Mutations in a nanobody against arsenate reductase

Target, arsenate reductase from Rhodocytophaga: MDFNKDTVLIIYKGNSRSDKEGYGYASALKPHVHDIDVTKEPLTSTQIKEIADKLGVDVEALVDKESDIYKEEYTGMSFDASNWLNILSQKPGLLRTPIIFDGENGHIFESGRDVIKYGTTQKGM

Starting nanobody, numbered sequentially along the chain: QVQLQESGGGLVQPGGSLRLSCAASGSTISNYAVGWYRQVPGKERELVATINVNGGTWFADSARGRFTISRGNAKNTVYLQMNNLKPEDTAVYYCWSIRANYFNSITWGQGTQVTVSS

The predicted pose of the binder on its target:
């Protein structure tokens, strides 16, 4: 994926009202938008690993443990990074979203509404 | 430093139209992305519409098809045209701006009241 300064990269769930609001904010920030709706185009394991590396987090940090999928199918389970990459690539509903990159600087937001706070306070990565 | 002033709010009957203006001073609005929020007292803010520096637009589902957003760069103003208004559109509408590529430069307006009531 391309993490350049002129493009905002937006990783989101197109069926989420919250994520669509976050998209609205993020897409205004730069002249060019690269968006990925993971409900239509699931990320590959390679792309997920790249995202985690650019965020400086472990792959498990990308797992939405508040999602219904996690609570119903994965609560109390322990997996290594390789297993989480495979699971996330197959079940995009488990991915924490939205994820916004302003060039090399990325952030995982708890809700789309929080993306505006990033714009006002400059959350550093 | 850009300063923003909203205008064009008011009382309107359901099905009516209003055009909100976000007039900029102190800087040229064409260098900024602009958006509109609305706030109902006691409720969370809702992002309604945005326009980026290239003219790309975004609308919330609640506004899509009824609202349009446009730039009047010669007048240093951004407009929100609101058609087929519904009581649910009643809120204080705020514009905001952010300079492209500068996350920490956001500026907020003071708000304009829109009331949709029969």
């Amino acid at each position: 994926m391309d993490f350049n300064k002129d493009t905002v990269l937006i990783i989101y769930k197109g069926n989420s009202r919250s994520d669509k609001e976050g998209y609205g904010y993020a897409s205004a920030l730069k002249p060019h938008v690269h968006d990925i709706d993971v409900t239509k185009e699931p990320l590959t394991s390679t792309q997920i690993k790249e995202i985690a590396d650019k965020l400086g987090v472990d792959v498990e940090a990308l797992v939405d443990k508040e999602s219904d999928i996690y609570k119903e199918e994965y609560t109390g389970m322990s997996f290594d990074a390789s297993n989480w990459l495979n699971i996330l690539s197959q079940k995009p509903g488990l991915l924490r979203t939205p994820i916004i990159f302003d060039g090399e600087n990325g952030h995982i937001f708890e809700s789309g509404r929080d993306v505006i706070k990033y714009g006002t306070t400059q959350k550093g990565m | 430093q850009v300063q923003l002033q909203e205008s064009g709010g008011g009382l309107v009957q359901p099905g009516g139209s209003l055009r909100l203006s976000c007039a900029a001073s102190g800087s040229t609005i064409s260098n900024y992305a602009v958006g509109w929020y609305r706030q109902v007292p006691g409720k969370e803010r809702e992002l309604v519409a945005t326009i980026n520096v290239n003219g790309g637009t975004w609308f919330a589902d609640s506004a899509r098809g009824r609202f349009t957003i446009s730039r009047g760069n010669a007048k240093n103003t951004v407009y929100l045209q609101m058609n087929n208004l519904k009581p649910e559109d009643t809120a204080v509408y705020y514009c905001w701006s952010i300079r492209a590529n500068y996350f920490n430069s956001i500026t907020w307006g003071q708000g304009t009241q829109v009331t949709v009531s029969s």

All structures and outcomes here were computed rather than measured, with each mutation judged by comparing predicted interfaces.

1. T50H, in CDR2, made the modelled interface deteriorate sharply. In the starting nanobody, the first parent, T50 rested against A28 on a target helix. With histidine there, the binder could no longer be placed reliably on the target. An imidazole ring was probably too bulky for a position so near the helix.

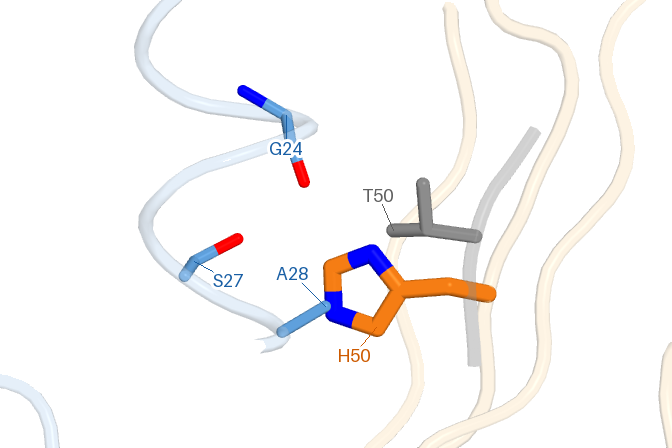
T50H with target G24, S27 and A28, showing the old side chain in gray, the new one in orange and the target residues in blue. Dashes in these pictures mark polar contacts in a single prediction; some don't hold up in repeat predictions, and the text doesn't count them.

2. W58H, also in CDR2, was expected to give a much weaker binder. The parent's tryptophan lay across target E21, Y23 and G24, whereas the candidate had no dependable binding geometry. A helical glycine leaves a shallow patch that a broad indole can cover, and the smaller, more polar histidine may have covered too little of it.

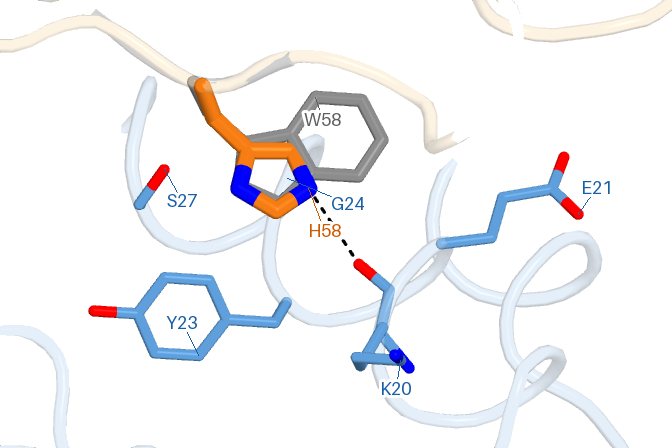
W58H beside target K20, E21, Y23, G24 and S27.

3. T50G was predicted to destabilize the complex severely. It removed the side chain that met target A28, and the binder's position became uncertain. Since histidine had also fared badly, the site seemed to need a compact side chain, enough to reach the helix without crowding it.

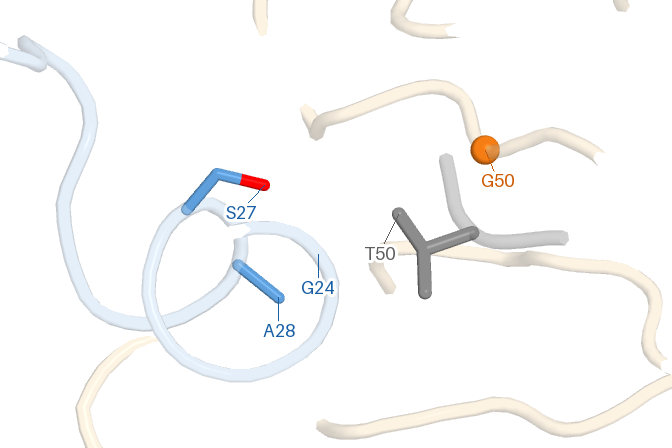
T50G beside target G24, S27 and A28.

4. With I106P, in CDR3, the modelled interface improved, and this candidate became the parent. Isoleucine had contacted target I116 and T120, while proline kept only I116. Binder W96 also reached I116, although binder R45 came near the like-charged target K117, and binder V53 and N54 lost, respectively, their packing and hydrogen bond with target P31. Proline may have favored a useful loop shape, but these mixed changes did not clearly explain the gain.

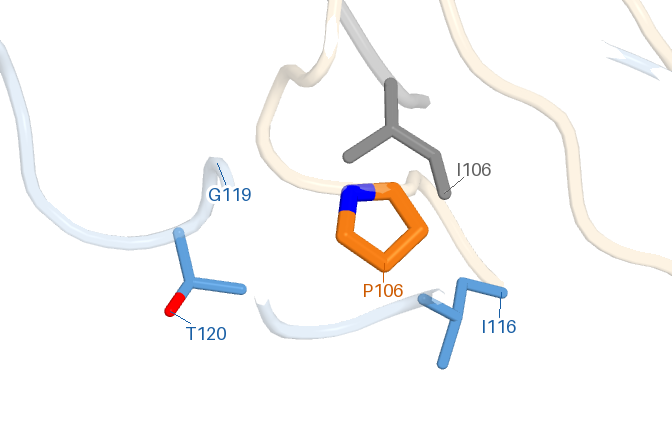
I106P with target I116, G119 and T120.

5. A33F, in CDR1, gave a far lower predicted affinity. The alanine methyl had sat directly against target A28, and with phenylalanine no trustworthy arrangement of the complex emerged. Two touching alanines leave little space between their backbones, so the ring probably had nowhere to go.

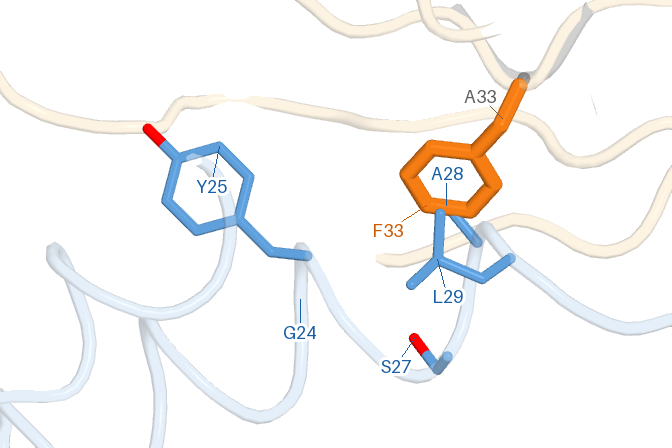
A33F laid onto the parent's pose, with target G24, Y25, S27, A28 and L29.

6. N54Q, in CDR2, left predicted affinity about the same and was not kept. Glutamine leaned on target P31 as asparagine had. Elsewhere, binder E46 gained contact with target R17, and binder T50 lost a hydrogen bond to the backbone of target G24. In this parent, either amide appeared adequate beside P31.

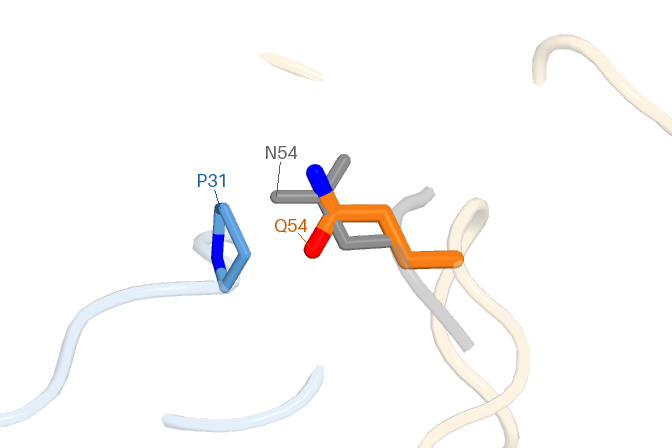
N54Q next to target P31.

7. The CDR3 candidate S105G was expected to be a weaker binder. Serine had only grazed target G119 and T120, and glycine grazed T120 alone. Binder R45 was no longer close to target K117, but the hydrogen bond from binder T50 to target G24 disappeared. With so little direct contact at stake, the cost may have come from a more flexible loop.

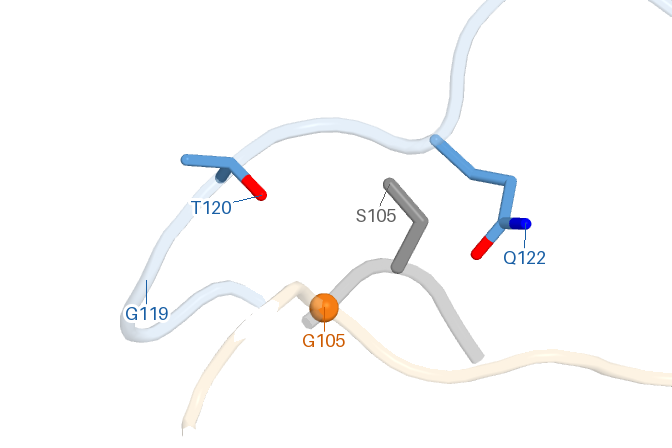
S105G near target G119, T120 and Q122.

8. N54G lowered the predicted affinity. Asparagine's packing against target P31 dwindled to a marginal contact. Binder N101 also lost its backbone hydrogen bond with target L29, and binder F103 lost contact with L29 while gaining target G119. Together with the neutral glutamine result, this suggested that a side chain against P31 helped to seat the binder.

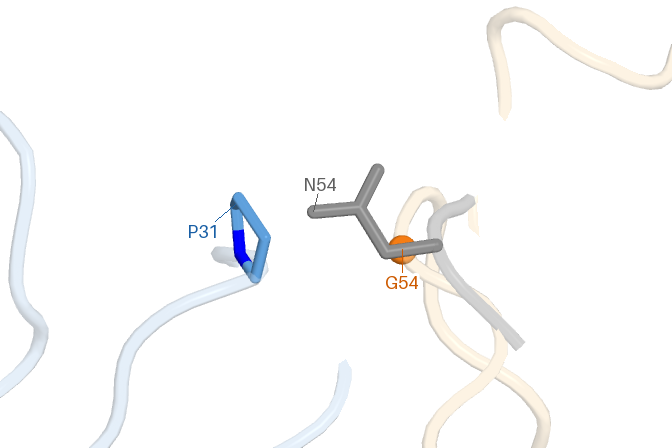
N54G next to target P31.

9. V53T, in CDR2, was predicted to destabilize the complex. Neither the parent's valine nor the threonine made a consistent contact with the target. The mutation exchanged a methyl for a hydroxyl with little change in shape, and the contacts did not account for the loss.

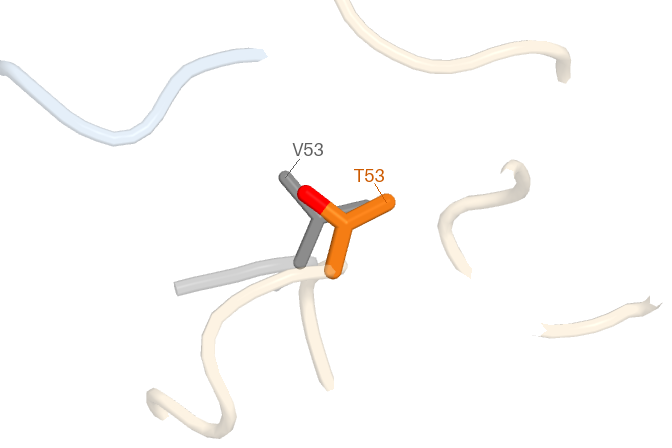
V53T, with no target residue near enough to be drawn.

10. A33G raised the predicted affinity and was carried forward, making A33G/I106P the parent. Without its methyl, the residue only brushed target A28, but CDR2 engaged more fully. Binder N52 gained a hydrogen bond to the backbone of target S27, binder V53 again met target P31, and binder N54 recovered its hydrogen bond to the P31 backbone. The close approach of binder R45 to target K117 also disappeared. Less bulk may have let the neighboring loop settle against the helix end, consistent with the poor result for phenylalanine.

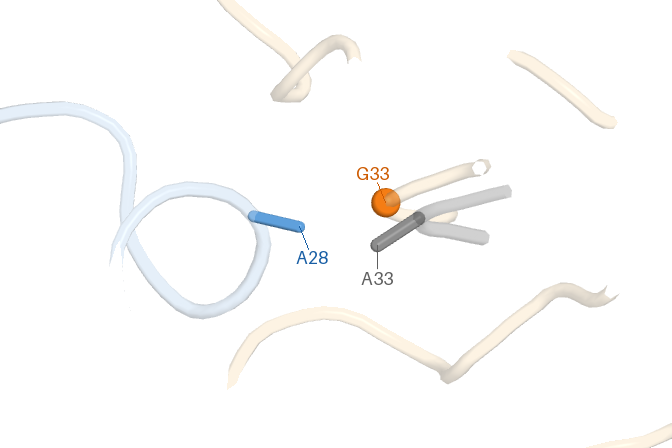
A33G opposite target A28.

11. With N104T, in CDR3, the modelled interface was essentially as good as before, and the parent was retained. A faint contact with target T120 gave way to an equally faint one with target G119. Neither small polar side chain seemed to contribute much.

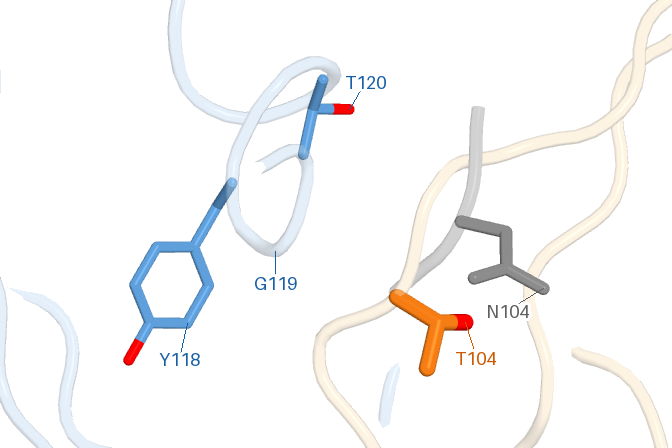
N104T near target Y118, G119 and T120.

12. Predicted affinity fell steeply with N52D, in CDR2. Asparagine had hydrogen-bonded to the backbone of target S27, K30 and P31 and rested against target A28, whereas aspartate merely contacted P31. Binder V53 lost its packing on P31, binder N54 its hydrogen bond to P31, and binder W58 its hydrogen bond to the backbone of target K20. The likely cause was that aspartate, though similar in shape, cannot donate side-chain hydrogen bonds and brings a negative charge to the carbonyl oxygens exposed at the end of a helix.

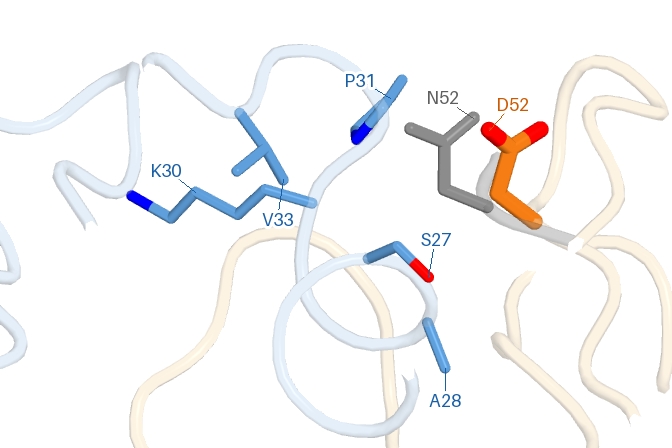
N52D among target S27, A28, K30, P31 and V33.

13. N52Y was expected to make a far weaker binder. The parent's hydrogen bonds to target S27, K30 and P31 had no identifiable replacement, because the candidate could not be positioned with confidence. Tyrosine can donate a hydrogen bond, but only from the far end of a large ring. Both mutations at this position pointed to a need for a short, neutral donor.

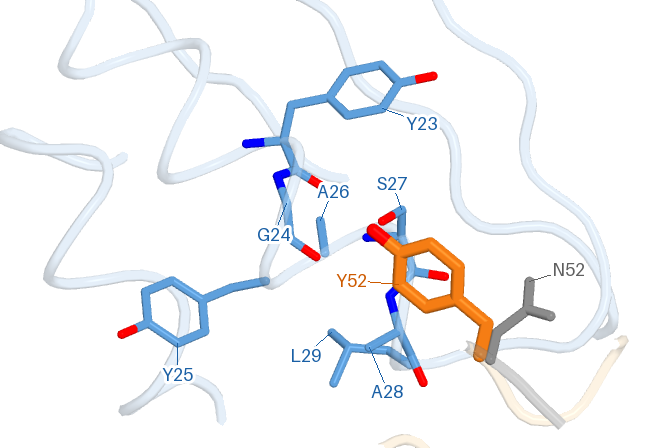
N52Y laid onto the parent's pose, with target Y23, G24, Y25, A26, S27, A28 and L29.

14. A100V, in CDR3, was predicted neither to stabilize nor to destabilize the complex appreciably, and was set aside. Alanine had skimmed target L29, and valine skimmed both L29 and K30. The extra hydrophobic bulk apparently fitted but buried too little surface to matter.

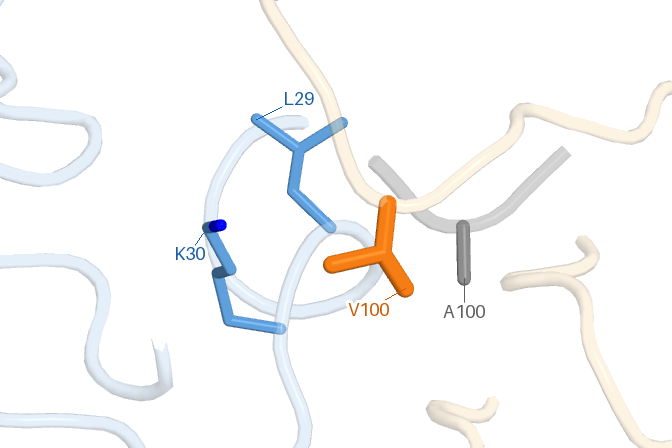
A100V near target L29 and K30.

15. The modelled interface deteriorated greatly with N54H. Histidine still lay against target P31 but lacked asparagine's hydrogen bond to its backbone. Binder N52 also lost its bond to the backbone of target K30, and binder R45 again approached target K117. The rigid ring probably disturbed the CDR2 hydrogen-bond network. Glutamine had been tolerated here, but it is more flexible and was tried in a parent that lacked the bond to P31.

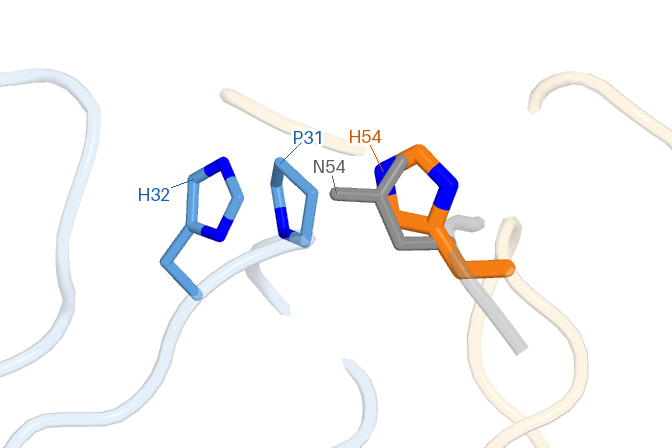
N54H beside target P31 and H32.

16. P106F was predicted to stabilize the complex and was kept. Proline had contacted only target I116, whereas phenylalanine reached target Y25, L29, V115 and I116, spanning a hydrophobic patch formed by two helices. Binder T50 shifted its packing from target A28 to G24, and binder R45 met target M125 while nearing target K117. Hydrogen bonds from binder N52 to target S27 and from binder W58 to target K20 were lost. Burial of the aromatic ring presumably outweighed those losses and the charge repulsion.

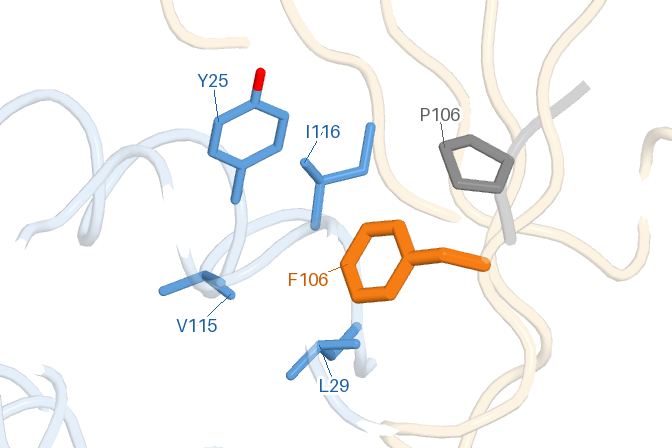
P106F among target Y25, L29, V115 and I116.

The best design overall was candidate 16, which differed from the start by A33G/I106F, with position 106 having passed through proline. Its interface was modelled with confidence, and it was expected to be a much stronger binder than the starting nanobody.

Final nanobody: QVQLQESGGGLVQPGGSLRLSCAASGSTISNYGVGWYRQVPGKERELVATINVNGGTWFADSARGRFTISRGNAKNTVYLQMNNLKPEDTAVYYCWSIRANYFNSFTWGQGTQVTVSS

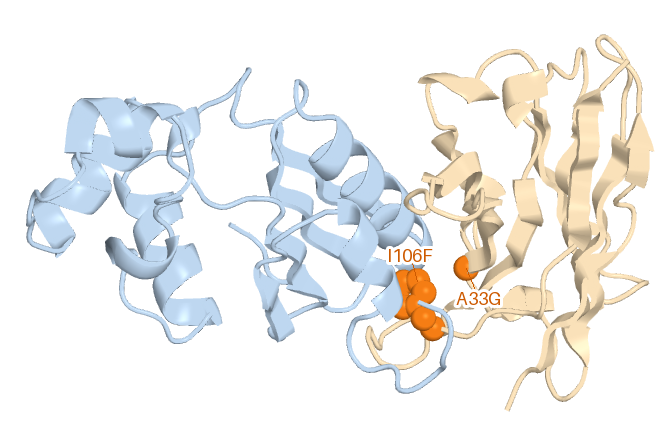
The whole final complex, with the target in pale blue, the binder in pale orange and the A33G/I106F changes as orange spheres.

For this target, the predictions favored large hydrophobic side chains against the surface formed by target Y25, L29, V115 and I116. Binder F106 spanned that patch, and binder W96, I98, F103 and W108 shared it, though those four were never varied. Also untested were binder L47, against target E21, G24 and Y25, and the salt bridges from binder E44 to target R113 and from binder D61 to target K20.

Along the helix face at target G24 and A28, the predictions favored a close fit: glycine at binder position 33, a compact threonine at 50 and a broad tryptophan at 58. At the helix end, they favored asparagine at binder positions 52 and 54, as short neutral donors to the backbone of target K30 and P31, with valine rather than threonine between them. The binder changes to avoid, by these predictions, were rings at 33, 50, 52 or 54, a negative charge at 52, histidine at 58, and glycine at 50, 54 or 105. Modest substitutions at binder positions 100 and 104 made little predicted difference.